A helical surface crowded with charges poses an awkward chemical problem for an antibody. The site considered here, on a phasin from a Pseudomonadota bacterium, mixed glutamates and aspartates with lysines and arginines, and offered only a few greasy side chains in between. Any group placed against it had to suit several neighbors at once, and repay the cost of stripping water from them.

The target sequence: MVNNMDVQKLSQESLDRAMRWFGDWNKNWQAIANEISDYSKRSFEQSTKAFEKLLSAKSMEQAIEIQTDYARRACEDYLQEMTKLGNMYANFAKEVYKPLDTGN

The starting antibody Fv, with its heavy-chain and light-chain variable domains: VH: EVQLQQSGAELVKPGASVKLSCKASGYTFDVHYMHWVKQRPGRGLEWIGRIFPALSTIKYNLKFKSKATLTVDKPSSTAYMQLSSLTSEDSAVYYCAREPGDIDDDNEYWGQGTTLTVSS VL: QAVVTQESALTTSPGETVTLTCRSSTGAVTKYDYANWVQEKPRHLFTGLIGGTTERFPGVPARFSGSLIGNKAALTITGAQTEDEAIYFCALEYLSTWVFGGGTKLTVL

Computed backbone of the complex, before any changes:
Amino acid sequence: MVNNMDVQKLSQESLDRAMRWFGDWNKNWQAIANEISDYSKRSFEQSTKAFEKLLSAKSMEQAIEIQTDYARRACEDYLQEMTKLGNMYANFAKEVYKPLDTGN
Amino acid sequence: EVQLQQSGAELVKPGASVKLSCKASGYTFDVHYMHWVKQRPGRGLEWIGRIFPALSTIKYNLKFKSKATLTVDKPSSTAYMQLSSLTSEDSAVYYCAREPGDIDDDNEYWGQGTTLTVSS
Amino acid sequence: QAVVTQESALTTSPGETVTLTCRSSTGAVTKYDYANWVQEKPRHLFTGLIGGTTERFPGVPARFSGSLIGNKAALTITGAQTEDEAIYFCALEYLSTWVFGGGTKLTVL
């Protein structure tokens, strides 16, 4: 019957949209997880860089400069990362509430 | 798209001060480092300093510490560099440049440059 | 303060591999000097190429690569093209301060 085929086609189209929506949703979560991982890696590298420079410091003044620079950069990079993650979450929220494009 | 639009060319007299501007768009201004660079013909590039707008934390090249003052206006997404006690040595093209680190655009971006001419 | 030294000029031909170098007066260039490479084309067109010594920025052609060779940072262009004729600057980082080299004028004939 034409009505049964129309119902099956509509159900398949709804399933296809749901699968794409979940695929996009999953990609957004992976992007957030990857960014957190990347930030953690960069933070560790900056800590290692600062530690190695401290081992090479030739004066107390140089050691203080190295520690001060590390602390300042760490604060700045933290604010950058929180803003970056906040933007990613806000963008993801927009995708969830975005008006449906019926695929046309 | 990230854009850095710098102010127009300046002609000033020795001893004066000038304030150069760099209008940023296409990214979150407050949390990206902004650098300033000087270019004179035959002298290559000289790094002046950088500012992190959210905290207004600045690092200067020691050579420019008494010459340049970096500030920002966060509401207008504009970075400024004031150059004081101008001499002919300050005649150059000055650039702003954004350090990489944006979510959607991990590139280094440069403004078009502002030509400063200091003459009597 | 450190002085960063680059070749003043290099000439290459299309398809050739050319290496530009970046030397520090204070010692060997390491991965912690965070060498940054930028290209200047006519009308003050600056394009970032490499950051963090080896990290190619998005959209930069794969023929550009950054490395450490000996005690220097190096920018290698594998298979140079005529549009690569430009001035190339390197910069090295120490404690959030940067020092640029004098620039290398690359001519592609």

Residues are numbered sequentially along each chain, rather than by an antibody numbering scheme. All structures were predicted, and all effects came from comparing modelled interfaces; nothing was measured. At each step, a script made one or two mutations in the best design so far, called the template, and the variant was compared with it.

The first step combined heavy-chain Tyr33Phe with light-chain Ser96Arg, and predicted binding was far weaker. Tyr33, in CDR-H1, had hydrogen bonded to the target's Arg73, Glu76 and Asp77, while Ser96, in CDR-L3, had hydrogen bonded to its Asp69. Phenylalanine kept the ring but lacked the hydroxyl that suits such charged surroundings, and arginine put a long side chain where a very short one had fitted. The model could not place the variant with confidence, and either change might have been responsible.

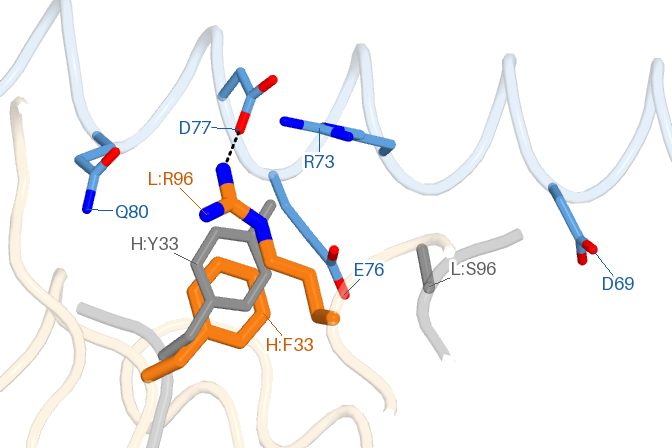
Heavy-chain Tyr33Phe and light-chain Ser96Arg near the target's Asp69, Arg73, Glu76 and Asp77, with old side chains in gray, new ones in orange and target residues in blue. Each close-up shows one of several predicted models, with close polar atoms joined by dashes; the text goes by what most predictions agree on, which may be fewer bonds.

Heavy-chain Val31Asn/light-chain Leu95Lys came next and ranked far worse. Val31 had rested against the target's Gln80 and Thr83, with a backbone hydrogen bond to Gln80. Leu95 had lain across the target's Glu65, Ile66 and Asp69. Both mutations traded a nonpolar side chain for a polar one, which may have spoiled that packing, but there was no reliable structure to show how.

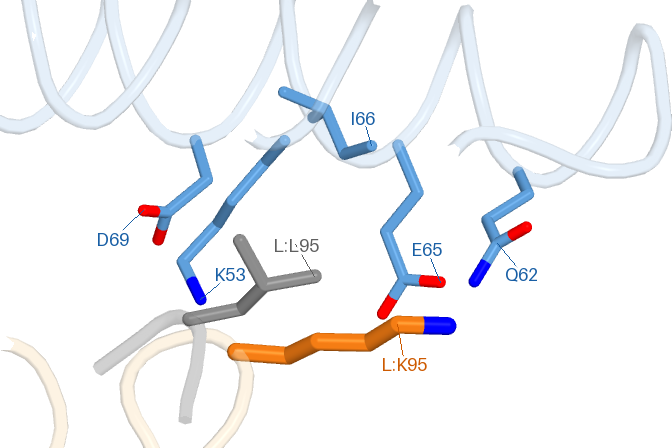
Light-chain Leu95Lys, with the variant laid onto the template's pose, near the target's Glu65, Ile66 and Asp69.

On its own, light-chain Tyr32Lys was predicted to weaken binding. This CDR-L1 tyrosine had leaned on the target's Lys49 and Glu52 and hydrogen bonded to the latter. The variant docked differently, with Lys32 forming a salt bridge to the target's Glu81 and meeting its Arg42 through packing and a backbone hydrogen bond. A positive charge may have been unwelcome beside the target's Lys49, and the new arrangement did not make up for the old one.

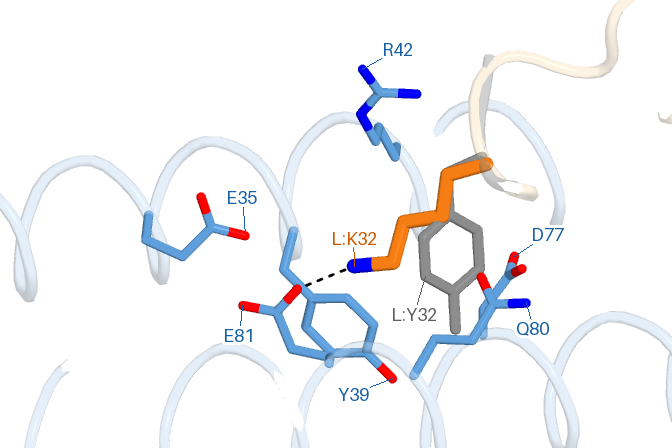
Light-chain Tyr32Lys, with the old binder laid onto the new pose, near the target's Arg42 and Glu81.

In CDR-H2, heavy-chain Thr57Ala/Lys59Trp made the design much less likely to bind, by the model. Thr57 had touched the target's Arg72 and hydrogen bonded to its Glu76, whereas Lys59 had sat close to the like charge of that same arginine. Removing the repulsion came at the price of a hydroxyl and the addition of a very bulky ring. No dependable pose emerged, and the two effects could not be separated.

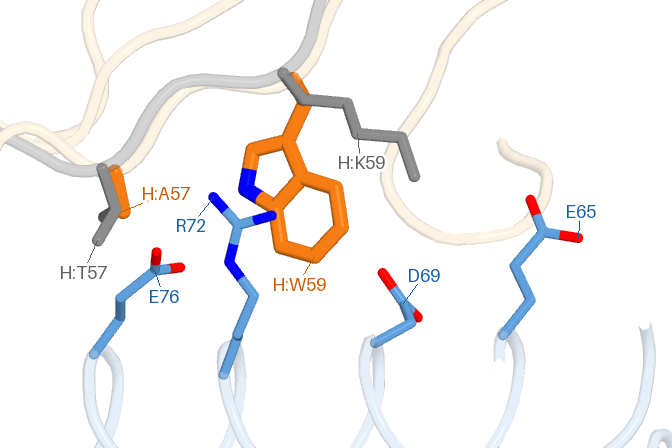
Heavy-chain Thr57Ala/Lys59Trp near the target's Asp69, Arg72 and Glu76.

The following step paired heavy-chain Gly101Val with light-chain Tyr32Leu, and it ranked better. Gly101, in CDR-H3, had only grazed the target's Gln80, and valine supplied a side chain to pack there. Leu32 gave up the tyrosine's hydrogen bond and settled against the target's Glu45 and Lys49, whose aliphatic stems can offer a nonpolar surface despite their charged tips.

Elsewhere, heavy-chain Phe52 reached the target's Gln80 and heavy-chain Lys59 formed a salt bridge with its Asp69. Light-chain Tyr34 stopped packing on the target's Lys49, and light-chain Tyr94 lost a hydrogen bond to its Gln62. Better packing plausibly outweighed those losses, though this step could not divide the credit. Both mutations were carried forward as the new template.

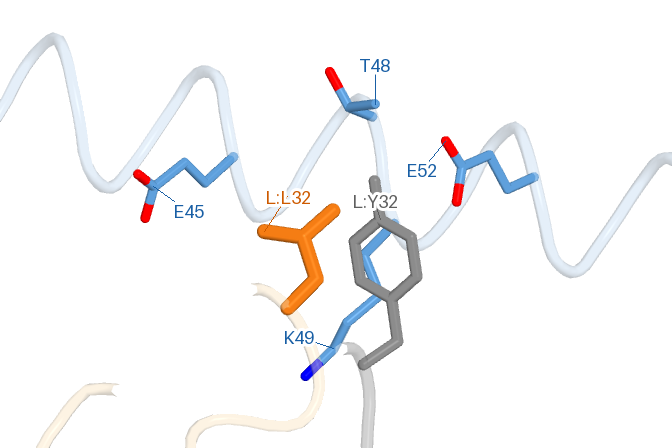
Light-chain Tyr32Leu near the target's Glu45, Lys49 and Glu52.

Light-chain Leu32Phe/Leu95Arg was predicted to be very harmful. The phenylalanine made only glancing contact with the target's Lys49, where leucine had packed properly. Arg95 formed a salt bridge with the target's Glu65, but gave up the leucine's broad contact with Lys53, Glu65, Ile66 and Asp69. Heavy-chain Tyr33 also lost its hydrogen bond to the target's Asp77. One new ion pair seemed a poor return for packing lost at both positions.

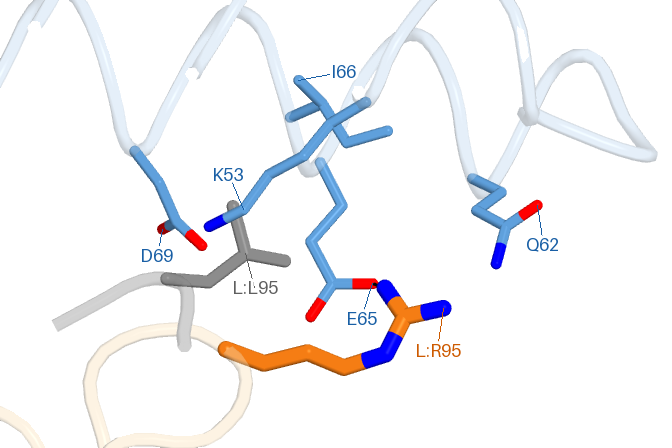
Light-chain Leu95Arg near the target's Lys53, Glu65, Ile66 and Asp69.

With heavy-chain Phe52Glu/Val101Ile, predicted binding was much weaker, and the model found no convincing way to dock the antibody. Phe52, in CDR-H2, had covered the target's Glu76, Leu79 and Gln80. A glutamate there would bring negative charge up against one acid and one leucine, an unattractive setting. That was a plausible cause, although the extra bulk of Ile101 beside the target's Gln80 could also have mattered.

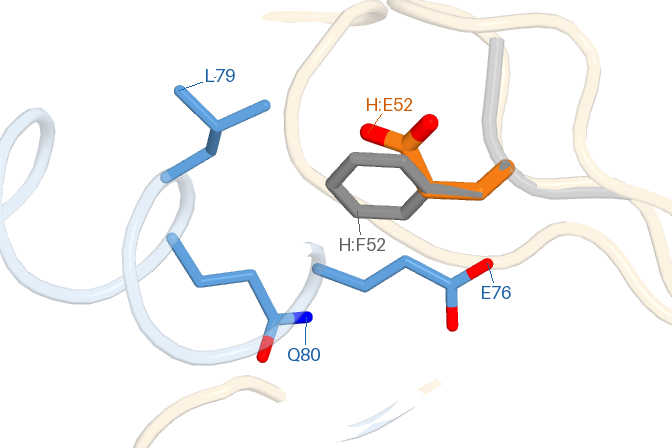
Heavy-chain Phe52Glu, with the variant laid onto the template's pose, near the target's Glu76, Leu79 and Gln80.

Heavy-chain Phe52Ile/light-chain Ser96Arg ranked far below the template. Isoleucine preserved the hydrophobic character of position 52 but replaced a flat ring with a branched side chain. Arginine again displaced the serine that hydrogen bonded to the target's Asp69. Both variants containing Arg96 thus lacked a trustworthy pose, which cast suspicion on its size, but it was never tested alone.

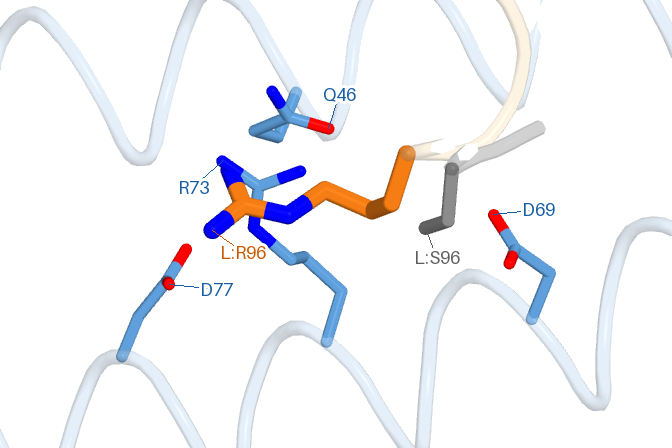
Light-chain Ser96Arg, with the variant laid onto the template's pose, near the target's Asp69 and Arg73.

A single mutation in CDR-L3, light-chain Tyr94Arg, was predicted to weaken binding greatly. The tyrosine had packed against the target's Lys53, while the arginine found no lasting partner, perhaps because the two positive charges avoided each other. A little packing was gained elsewhere, but heavy-chain Tyr33, heavy-chain Lys59 and light-chain Glu93 lost their polar links to the target's Asp77, Asp69 and Lys49, respectively. The disturbance had spread across both antibody chains.

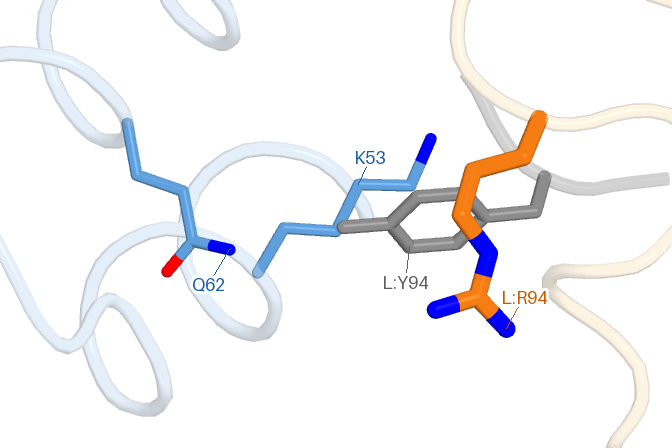
Light-chain Tyr94Arg near the target's Lys53 and Gln62.

Heavy-chain Tyr33Trp/light-chain Leu95Phe left the design far less likely to bind, according to the model. Tryptophan could not offer the tyrosine's hydroxyl to the target's Arg73, Glu76 and Asp77, and phenylalanine put a rigid ring where leucine had fitted around its Ile66. Either larger side chain might have crowded the interface, but the predicted complex was too uncertain to tell.

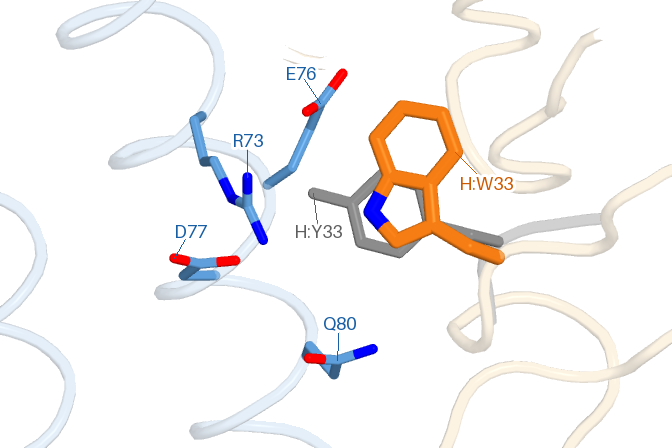
Heavy-chain Tyr33Trp near the target's Arg73, Glu76 and Asp77.

Light-chain Tyr34Asp, in CDR-L1, was predicted to strengthen binding. The tyrosine had hydrogen bonded to the target's Glu45 and Gln46, and the aspartate instead formed a salt bridge with its Lys49. With light-chain Leu32 lying along that lysine, the antibody now matched both its nonpolar stem and its charged tip, which may explain the gain.

The surroundings adjusted too. Light-chain Leu32 picked up the target's Glu52, light-chain Tyr94 regained its hydrogen bond to Gln62, and heavy-chain Val31 took over from Phe52 in touching the target's Leu79. Heavy-chain Lys59 lost its salt bridge, while heavy-chain Asp102 escaped the like charge of the target's Glu35. This variant became the template.

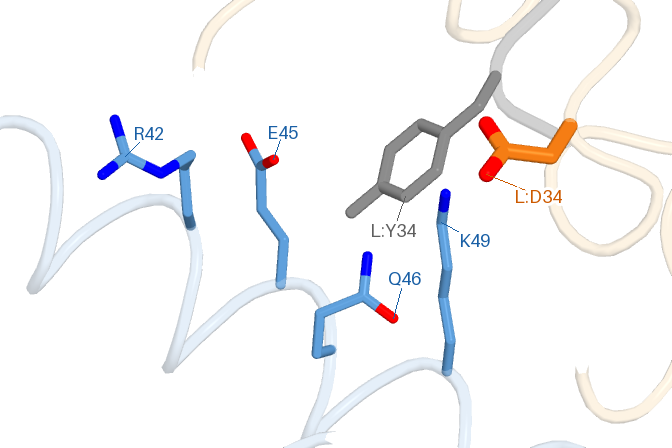
Light-chain Tyr34Asp near the target's Glu45, Gln46 and Lys49.

Heavy-chain Phe52Leu ranked worse. Phenylalanine had spanned the target's Glu76 and Gln80, but leucine reached only Glu76, and heavy-chain Val31 came away from the target's Leu79. Light-chain Leu32 added a contact with the target's Lys53, evidently without compensating. Together with the glutamate and isoleucine variants, this suggested that position 52 benefited from the breadth of an aromatic ring, beyond simply being hydrophobic.

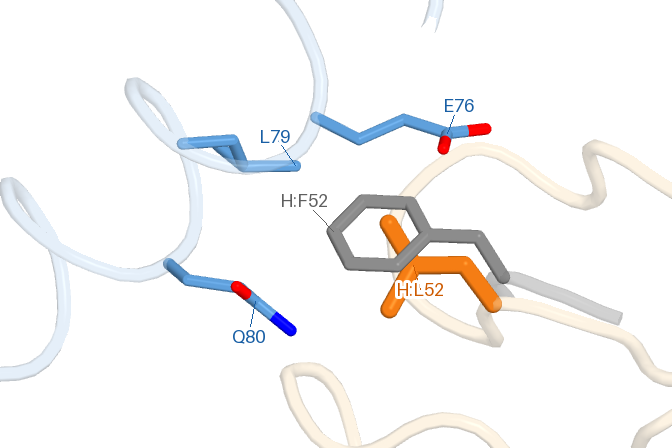
Heavy-chain Phe52Leu near the target's Glu76, Leu79 and Gln80.

Heavy-chain His32Asn/Asp102Asn left predicted binding about the same, and the template stayed in place. Position 32, in CDR-H1, merely brushed the target's Gln80 with either side chain. Asp102, in CDR-H3, had formed a salt bridge with the target's Arg42 while sitting near its negatively charged Asp38. Asparagine kept the packing on Arg42 and shed both the attraction and the repulsion, which may have roughly cancelled.

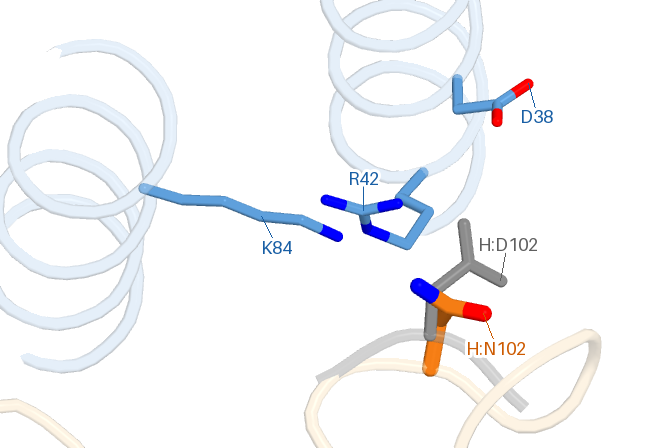
Heavy-chain Asp102Asn near the target's Asp38 and Arg42.

Taken alone, heavy-chain His32Asn was predicted to be harmless, with no real gain either. Asparagine, like histidine, hardly touched the target's Gln80, so there was little to lose. The result also made it unlikely that this mutation had masked a sizeable effect of Asp102Asn. It was not kept.

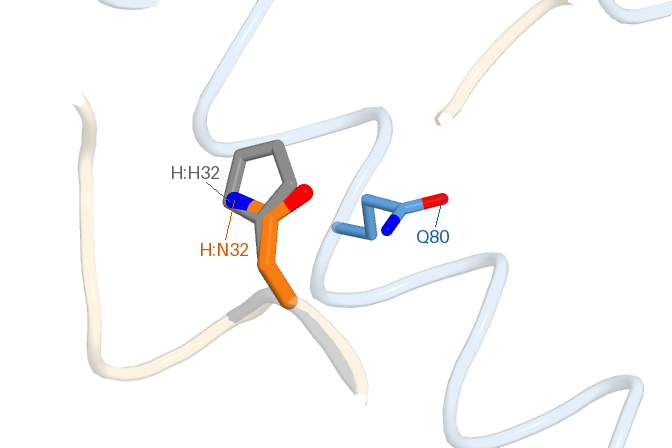
Heavy-chain His32Asn near the target's Gln80.

Light-chain Leu95Arg, this time without a partner mutation, ranked far worse. Arginine again exchanged the leucine's packing on the target's Glu65, Ile66 and Asp69 for a salt bridge to Glu65. Heavy-chain Lys59 even gained salt bridges to the target's Glu65 and Asp69, though light-chain Tyr94 lost its hydrogen bond to Gln62. The acids made this patch look inviting for a positive charge, yet a snug nonpolar fit appeared to be worth more. That reading also fitted the variants carrying lysine or the bulkier phenylalanine here.

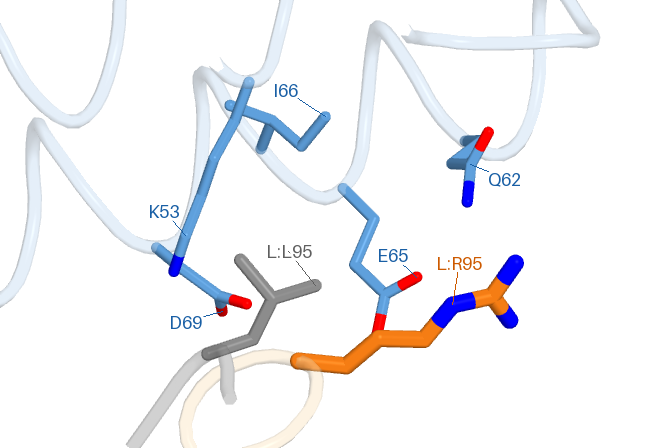
Light-chain Leu95Arg near the target's Gln62, Glu65, Ile66 and Asp69.

When light-chain Leu32Tyr restored the original residue, predicted binding was weaker. Tyrosine packed on the target's Lys49 and Glu52, as leucine had, and added a backbone hydrogen bond to Lys49, to which light-chain Glu93 also regained its salt bridge. The local contacts therefore did not explain the outcome. Farther away, heavy-chain Tyr33 lost its hydrogen bond to the target's Asp77 and heavy-chain Asp102 approached the target's Glu35, hinting that the ring shifted how the antibody sat. Leucine was preferable in its own right, at least alongside light-chain Asp34.

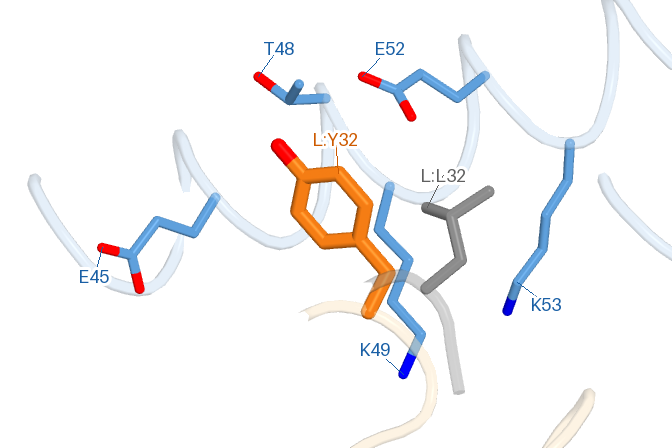
Light-chain Leu32Tyr near the target's Lys49 and Glu52.

Heavy-chain His32Asn/Asp104Lys ranked about level with the template and was not adopted. Asn32 once more only skimmed the target's Gln80. In CDR-H3, Asp104 had lacked any persistent contact, whereas lysine packed against the target's Asp38 and formed a salt bridge with it. An ion pair at the rim of an interface competes with water and restrains a flexible side chain, which may be why this one brought no clear benefit.

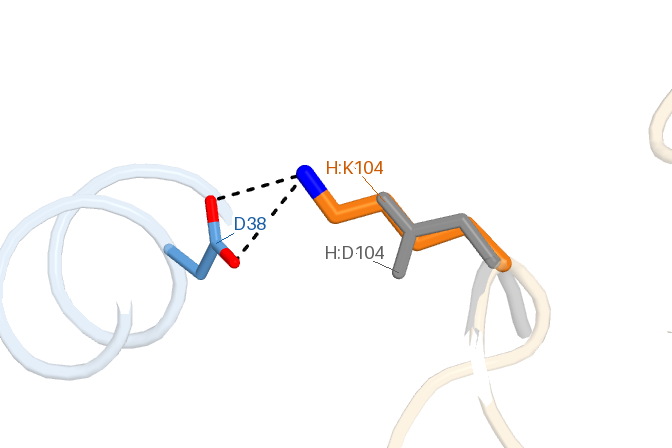
Heavy-chain Asp104Lys near the target's Asp38.

Heavy-chain Asp105Gly made no appreciable difference to predicted binding, so the template was retained. The aspartate had been close to the target's Glu35 and Asp38, and glycine removed that like-charge encounter without making a steady contact of its own. Perhaps water had already screened the repulsion, or added loop flexibility offset the relief.

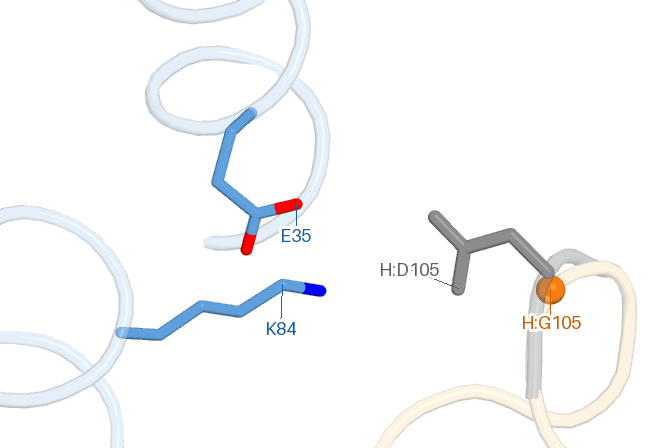
Heavy-chain Asp105Gly with the target's Glu35 and Lys84.

The best design overall carried heavy-chain Gly101Val and light-chain Tyr32Leu/Tyr34Asp. It ranked far better than the start, and its interface was predicted with confidence.

Its sequence: VH: EVQLQQSGAELVKPGASVKLSCKASGYTFDVHYMHWVKQRPGRGLEWIGRIFPALSTIKYNLKFKSKATLTVDKPSSTAYMQLSSLTSEDSAVYYCAREPVDIDDDNEYWGQGTTLTVSS VL: QAVVTQESALTTSPGETVTLTCRSSTGAVTKLDDANWVQEKPRHLFTGLIGGTTERFPGVPARFSGSLIGNKAALTITGAQTEDEAIYFCALEYLSTWVFGGGTKLTVL

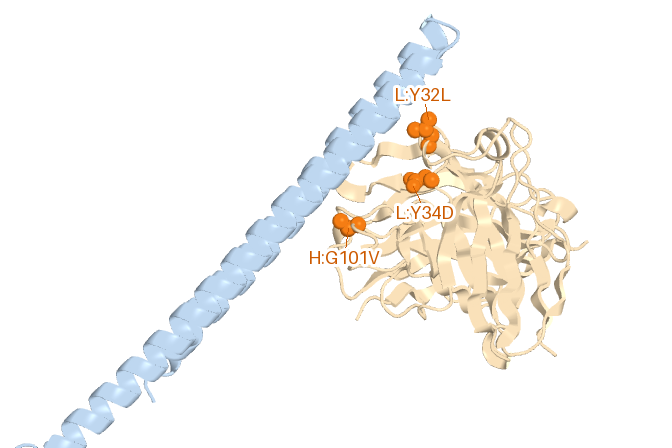
The whole final complex, with the target in pale blue, the antibody in pale orange and the side chains that differ from the start as orange spheres.

For this target, the predictions favored well-fitted packing supported by a few specific polar contacts. On the heavy-chain side, that meant an aromatic Phe52 over the target's Glu76 and Gln80, with valines at 31 and 101 also meeting Gln80. Heavy-chain Tyr33 hydrogen bonded to the target's Arg73, Glu76 and Asp77, backed by the hydroxyl of Thr57 and salt bridges from Arg50 and Glu99. These heavy-chain residues looked worth keeping, although apart from Phe52 they were changed only in pairs or not at all.

On the light-chain side, the model preferred Leu32 and an acidic Asp34 at the target's Lys49, Tyr94 by its Gln62, and a nonpolar Leu95 across its Glu65, Ile66 and Asp69. The small Ser96 beside the target's Asp69 also seemed best left alone. The predictions argued against positive charges at light-chain 32, 94 and 95, and probably 96, against aromatic rings at light-chain 32, and against shrinking heavy-chain Phe52. Changing heavy-chain 32, or the charges at heavy-chain 102, 104 and 105, did little, and an extra salt bridge was a poor substitute for a side chain that already fitted.